Our target was a MarR family transcriptional regulator from Spirochaetia. The site centred on a helix carrying its residues for most of the interface, with neighbouring loops and helices around the edge.

Here is the target sequence: MYTSLARYLAILHRHNQRYLNQVLKPYSLTSGEVGFLMSLYQAEGQTQEELSTALVIDKAATARALKVLIDKGFVTRTQDERDKRCNRIHLTEHAKALEAELTNRVRRWNQNLTERLGKELYEQICAHLASIQKELS

And here is the nanobody we started from: QVQLQESGGGLVQAGGSLRLSCAASGNTSSLNVMGWYRQAPGKEREFVAAITRLGVPSYADSVKGRFTISRDNAKNTVYLQMNSLKPEDTAVYYCASVNKEYWGQGTQVTVSS

The two are predicted to dock like this:
């Protein structure tokens, strides 16, 4: 029997999106927005283009998501000191104060998968997927 | 063209409570996230708490569990309930938009030991 990994990835991604939209609703955030915050928690001060590249999200969608996050008070945009035509994205104090709560909410999906698969299999799956992602970058 | 006016500051003994208010006027439709900052003598202004238009709060670690921020959108007013006050909470408290574009004049809170 032939198994389509692409179909499983698409379906699981939609389930993850639904989960994230549910648990992030009290924070006025959606699954499409939280990925940017997670990236910024790891490395603050990224440019719009760096975020677009890191998340593999097109420039227009990135710009729309960042505008929404600015309007919601999670991020600000400042000029790059070395290239004033380039803007860097920073977390607000509101966003920084919520980092632990948001990270825990996002992480809970993975914890549920770990319980279903067992830790060793979960980690093996992630290691193989990370290797593939690195090759496609 | 937003004006922010704080009230409710004063002198209180340690362990006591105060409630600060911040009334906003002018073009308040642009105020998505409002917050409280404080500045003690000789120190930099620091974040205390913020709240979104939809009522999502955030707190600095130093006040978490003791302070509660709330918002009444119909009155364009943000509140800070400060319980279990400590001498180190002594500061001028400022209402501000979280993007730091608009600031109130400040209200003094003094907590005696």
């Amino acid at each position: 029997m032939y198994t389509s990994l692409a179909r499983y990835l698409a379906i699981l991604h939609r389930h993850n999106q639904r989960y994230l939209n549910q648990v992030l609703k009290p924070y006025s955030l959606t699954s499409g927005e939280v990925g940017f915050l997670m990236s910024l928690y790891q490395a603050e001060g990224q440019t719009q283009e760096e975020l677009s590249t890191a998340l593999v999200i097109d420039k227009a969608a990135t710009a729309r998501a960042l505008k929404v996050l600015i309007d919601k008070g999670f991020v600000t945009r400042t000029q790059d000191e070395r290239d004033k035509r380039c803007n860097r994205i920073h977390l607000t104090e509101h966003a920084k104060a919520l980092e632990a709560e948001l990270t825990n909410r996002v992480r809970r999906w993975n914890q549920n998968l770990t319980e279903r698969l067992g830790k060793e299999l979960y980690e093996q799956i992630c290691a193989h997927l990370a290797s593939i992602q690195k090759e496609l970058s | 063209q937003v004006q922010l006016q704080e009230s409710g500051g004063g002198l209180v003994q340690a362990g006591g409570s105060l409630r600060l208010s911040c009334a906003a006027s002018g073009n308040t439709s642009s105020l998505n996230v409002m917050g409280w900052y404080r500045q003690a003598p000789g120190k930099e202004r620091e974040f205390v708490a913020a709240i979104t238009r939809l009522g999502v709060p955030s707190y600095a670690d130093s006040v978490k569990g003791r302070f509660t921020i709330s918002r009444d959108n119909a009155k364009n007013t943000v509140y800070l309930q400060m319980n279990s006050l400590k001498p180190e909470d002594t500061a001028v408290y400022y209402c501000a938009s979280v993007n730091k574009e608009y600031w109130g004049q400040g209200t003094q809170v003094t907590v005696s030991s």

Every structure and binding effect I describe was predicted by computer, and none was measured. Residues are numbered sequentially along each chain, without an antibody scheme, and swaps always belong to the binder. Each variant was compared with the best design so far, which I call the parent sequence.

At the start, the binder's CDR2 lay across the site: S58 hydrogen-bonded to target H94 and rested against H94 and L98, T52 also met H94, and V56 met target Y27. Framework residues Y37 and F47 leaned on target E93, which formed a salt bridge with K100 in CDR3. In CDR1, V33 sat against target G73.

With N32P/L54S/V98Y, the binder was predicted to hold the target less tightly. The original residues, one in each CDR, had only grazed target D71, S28 and H94 respectively, yet the variant could not be placed reliably. Proline may have constrained CDR1, or tyrosine may have crowded the interface, but the effects could not be separated.

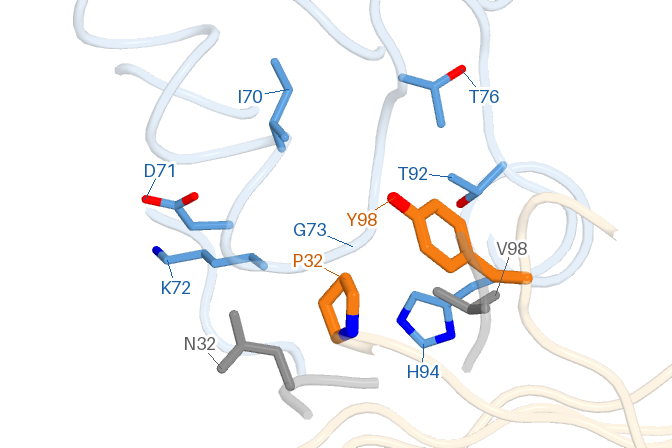
V98Y and N32P near target D71, G73, T92 and H94, with old side chains in gray, new ones in orange and target residues in blue. Dashes in these pictures mark polar contacts in a single prediction; the text follows the consensus of the predictions, so the two can differ.

Given S58Q, the binder was expected to engage the target far less readily. This CDR2 serine had hydrogen-bonded to target H94 while tucked against L98, and with glutamine no dependable pose emerged. Glutamine can also make hydrogen bonds, so I suspect its extra length was the trouble.

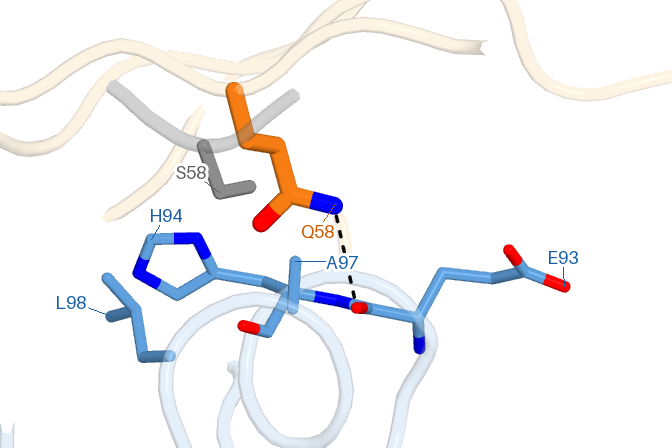
S58Q beside target E93, H94, A97 and L98.

As for V98N, the binder ended up binding better in the prediction, and this became the parent sequence. The CDR3 valine had brushed target H94, whereas asparagine made no lasting contact. Its neighbour N99, however, now settled against target T92, so the benefit may have come indirectly, through an adjustment of the loop.

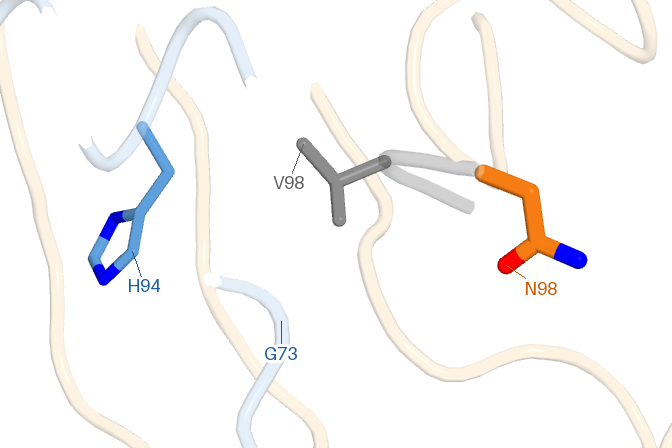
V98N near target G73 and H94.

Following P57A, computed binding was about as strong as before, and the swap was not kept. Either residue at this CDR2 position only skimmed target H94 and L98. Elsewhere, binder N32 and N98 gained hydrogen bonds to the target backbone at D71 and G73 respectively, N98 replaced N99 against target T92, and binder K100 lost its salt bridge. Those changes may have cancelled out.

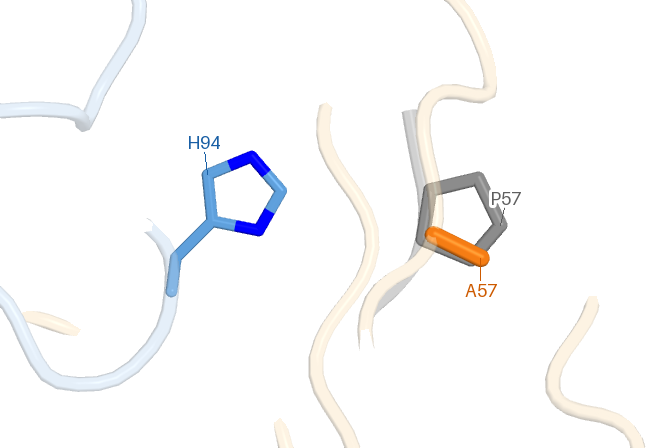
P57A near target H94.

With S58D, the modelled binder held on far less tightly. Serine's hydrogen bond to target H94 and its snug fit against L98 gave way to a complex with no clear arrangement. Aspartate is shorter than glutamine but still bigger than serine, and burying its charge would probably add a further cost.

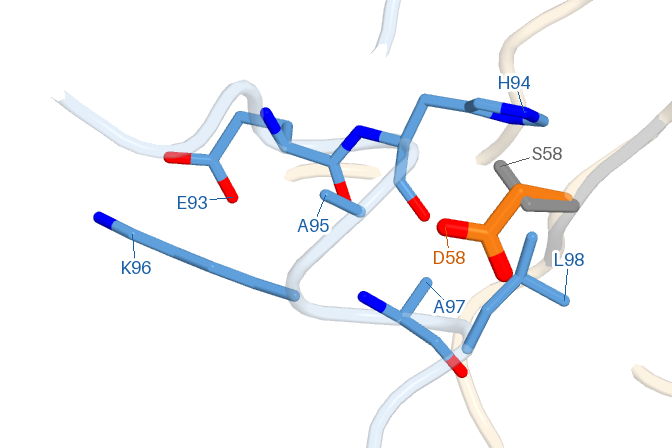
S58D overlaid on the parent's pose, among target E93, H94, A97 and L98.

Carrying L54E/P57A/N99A, the binder was predicted to bind more readily, and all three swaps entered the parent sequence. Positions 54 and 57 stayed on the fringe, with E54 just reaching target S28. In CDR3, A99 merely grazed target T76, where N99 had met T92 and hydrogen-bonded to the E93 backbone. Binder K100 lost its salt bridge, while N32 gained a hydrogen bond to the backbone of target D71. These contacts did not readily explain the improvement.

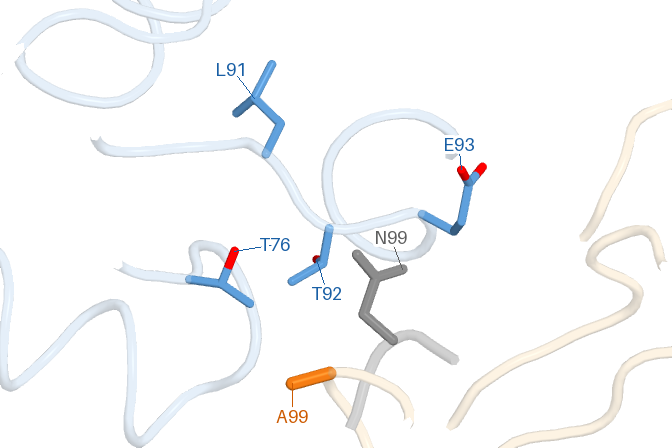
N99A near target T76, L91, T92 and E93.

As for N32Q/A57G/N98L, predicted binding ended up worse. In CDR1, Q32 still lay against target D71 but lacked asparagine's backbone hydrogen bond. G57 remained marginal, and L98 gained contact with target T92. The missing bond, or a looser CDR2 with glycine in it, may have outweighed that gain.

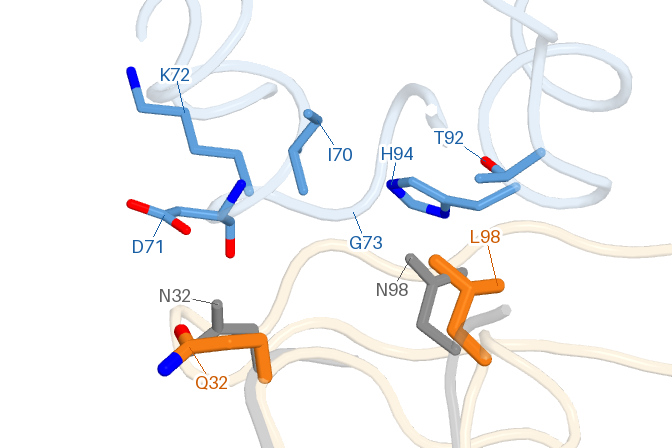
N32Q and N98L near target D71, G73, T92 and H94.

Following N32K/V33L/E101D, the binder was expected to bind about as strongly as before, so the parent sequence stood. K32 kept contact with target D71 without the hydrogen bond, while the larger L33 reached target G73 and H94. Binder position 101, in CDR3, had no steady partner either way. Closer packing may have offset the lost bond.

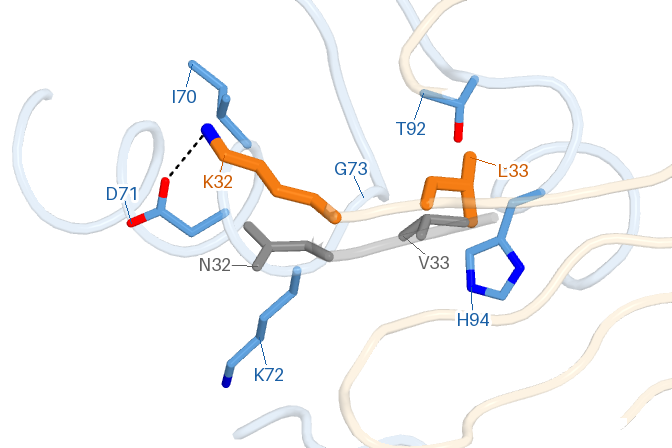
V33L and N32K near target D71, K72, G73 and H94.

With N98V, the binder appeared in the model to hold about as tightly, and the swap was set aside. The restored valine rested on target T92, binder A50 met target H94, and K100 regained its salt bridge to target E93. Notice that these added contacts brought no clear gain, and that asparagine's earlier advantage seemed to depend on the surrounding sequence.

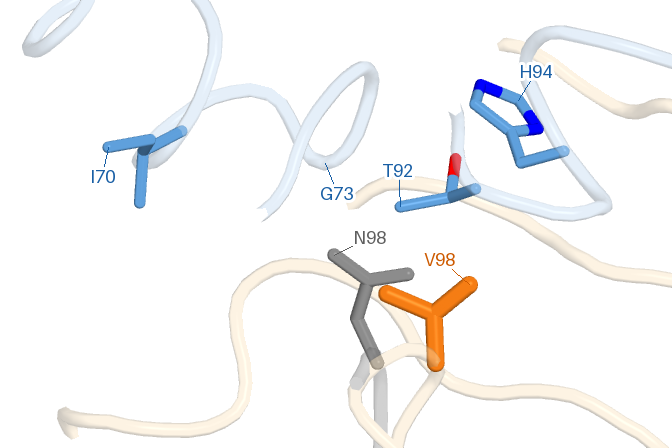
N98V near target I70, G73, T92 and H94.

Given A50Y/E54H/S58H, the binder was predicted to bind far less readily, and its position on the target became uncertain. Within CDR2, A50 and E54 had only lightly touched target H94 and S28, while S58 had supplied the hydrogen bond to H94. Two new rings near that histidine plausibly crowded it, though no swap was isolated.

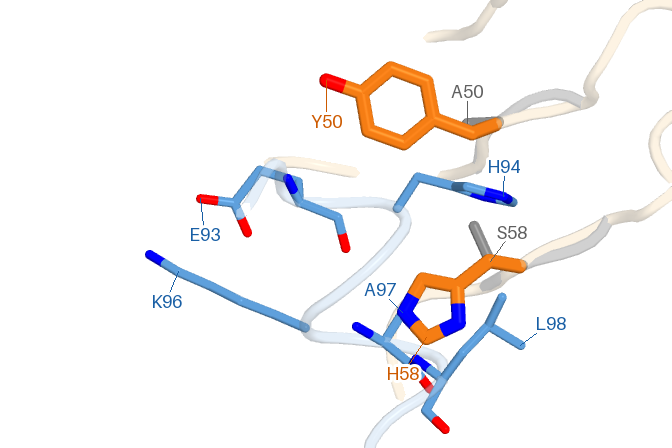
S58H and A50Y overlaid on the parent's pose, beside target E93, H94, A97 and L98.

As for E54F/S58D/Y59M, computed binding came out far worse, with no trustworthy pose. Binder E54 and Y59, both in CDR2, had made only glancing contact with target S28 and A97. Since S58D alone had been very damaging in an earlier parent sequence, losing serine's fit against target H94 was the likeliest cause.

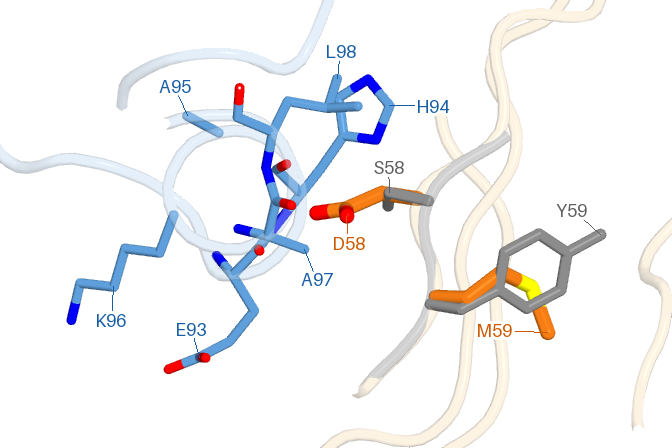
S58D and Y59M overlaid on the parent's pose, beside target H94, K96, A97 and L98.

Following N32H/E54Y/V56N, the binder was expected to bind far more weakly, and it found no settled placement even with S58 intact. Binder N32 had bonded to the backbone of target D71, E54 had been peripheral, and V56 had leaned on target Y27. A polar amide may have suited that aromatic ring less well than valine, although the other swaps could have contributed.

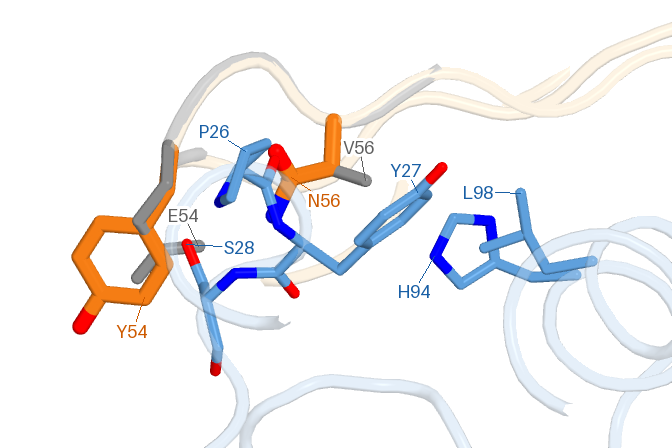
V56N and E54Y overlaid on the parent's pose, near target P26, Y27 and S28.

With N32R/V56N/S58V, the predicted grip was far looser, and no reliable complex emerged. These swaps replaced the binder's partners for target D71, Y27 and H94 all at once. Valine is fairly small, but it is branched and has no hydroxyl, so it could not have reproduced serine's side-chain hydrogen bonding.

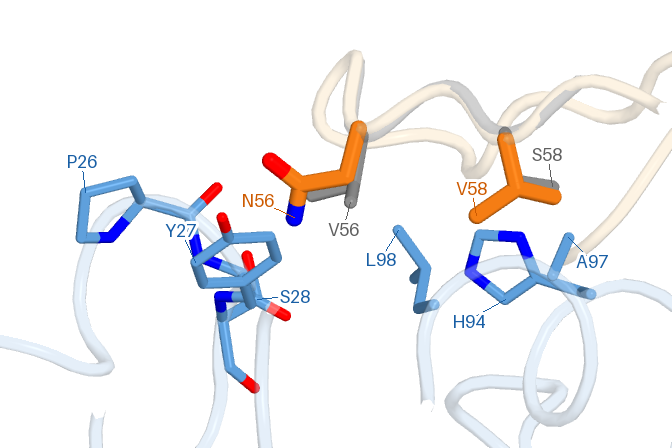
S58V and V56N overlaid on the parent's pose, near target Y27, H94 and L98.

Carrying V56W/S58H/N98H, the modelled binder engaged the target far less readily and could not be placed with confidence. Binder N98 had lacked a steady contact, but V56 and S58 had fitted against target Y27 and H94. I would infer that the bulky rings overfilled that region, without being able to single one out.

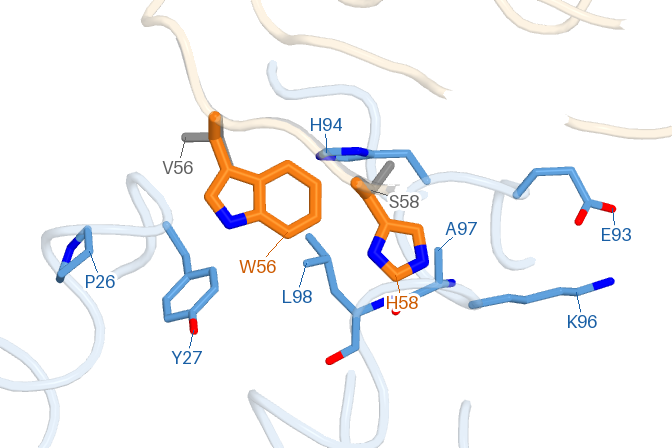
V56W and S58H overlaid on the parent's pose, near target P26, Y27, H94 and L98.

As for M34I, the binder was predicted to bind about as well as before, and the parent sequence stayed. Neither methionine nor isoleucine at this CDR1 position made lasting contact with the target, consistent with a mild exchange of hydrophobic side chains outside the interface.

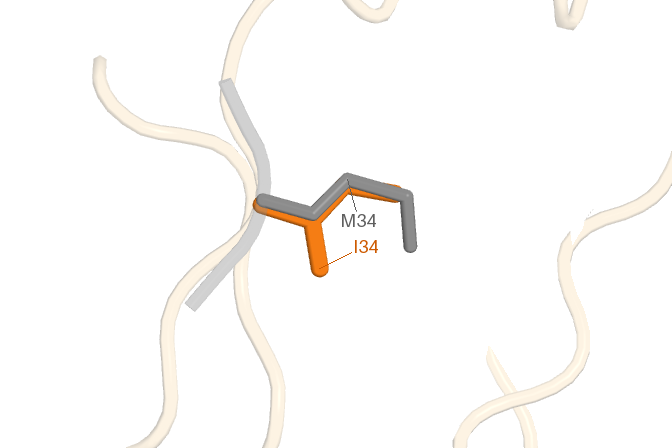
M34I, with no target residue close enough to be drawn.

Following N32D/A57G/S58N, computed binding was far weaker, and the pose was unresolved. Binder N32 had hydrogen-bonded to the backbone of target D71, and A57 had skimmed H94 and L98. Given the single swaps at binder position 58, even a modest, neutral amide may have been too large there, though the accompanying swaps left that open.

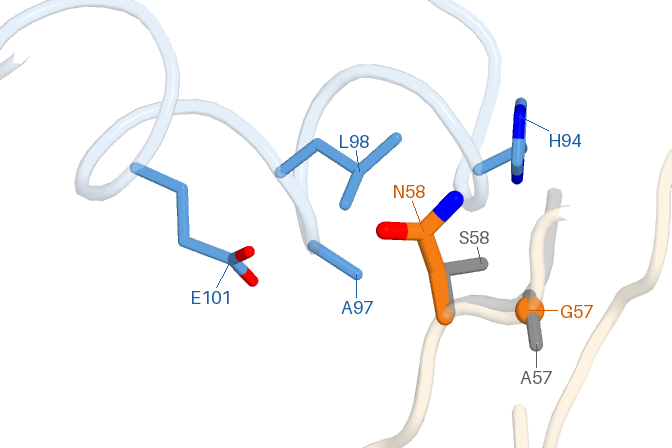
S58N and A57G overlaid on the parent's pose, near target H94, A97, L98 and E101.

With M34I/N98V/A99N, the binder was predicted to hold the target more tightly, and all three swaps were kept. I34 stayed off the target, V98 rested on target T92, and N99 grazed T76 just as alanine had. Binder A50 met target H94, and K100 recovered its salt bridge to E93. N98V alone had produced those same gains in contact, yet neither it nor M34I had helped singly. The benefit therefore seemed to need A99N or the combination, for reasons the contacts did not show.

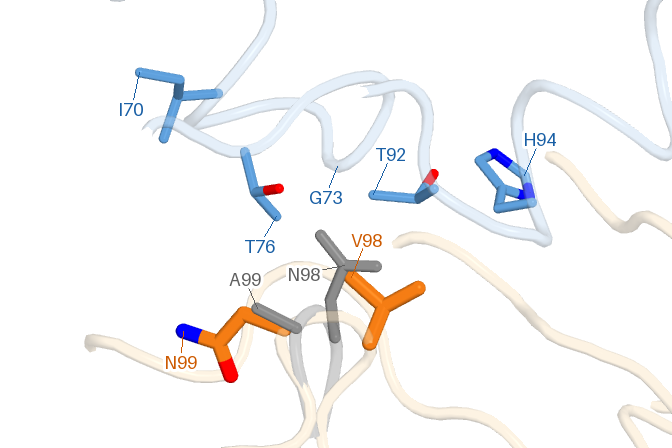
N98V and A99N near target G73, T76, T92 and H94.

That variant was the best design overall, and here is its sequence: QVQLQESGGGLVQAGGSLRLSCAASGNTSSLNVIGWYRQAPGKEREFVAAITREGVASYADSVKGRFTISRDNAKNTVYLQMNSLKPEDTAVYYCASVNKEYWGQGTQVTVSS

Because positions 98 and 99 had returned to their original residues, it differed from the start only by M34I/L54E/P57A. Its predicted binding was nevertheless far better, with moderate confidence in the modelled interface. None of those three residues made close contact with the target, so they may have acted indirectly, perhaps through the shape of the loops.

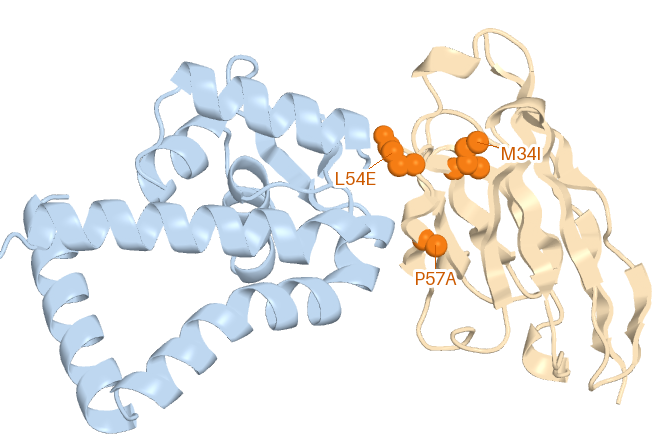
The whole final complex, with the target in pale blue, the binder in pale orange and side chains that differ from the start as orange spheres.

So what did this target want from a binder? Above all, the predictions favored serine at binder position 58, offering a small hydroxyl group to target H94 while fitting against L98. Compact A50 and T52 flanked the same histidine, and hydrophobic V56 met target Y27. Around that core, binder N32 hydrogen-bonded to the backbone of target D71, while V33 and V98 rested on target G73 and T92, although these positions tolerated some change. The aromatic framework residues Y37 and F47, never varied, engaged target E93 through a hydrogen bond and packing respectively. Binder K100 added a salt bridge there, whose presence did not consistently track the outcome.

The predictions disfavored every variant that replaced S58, whether with something longer, charged, branched or aromatic. They also argued against a polar or very bulky residue at binder position 56, although that evidence came only from combined swaps. What they favored was keeping the close CDR2 contacts intact and adjusting the residues around them.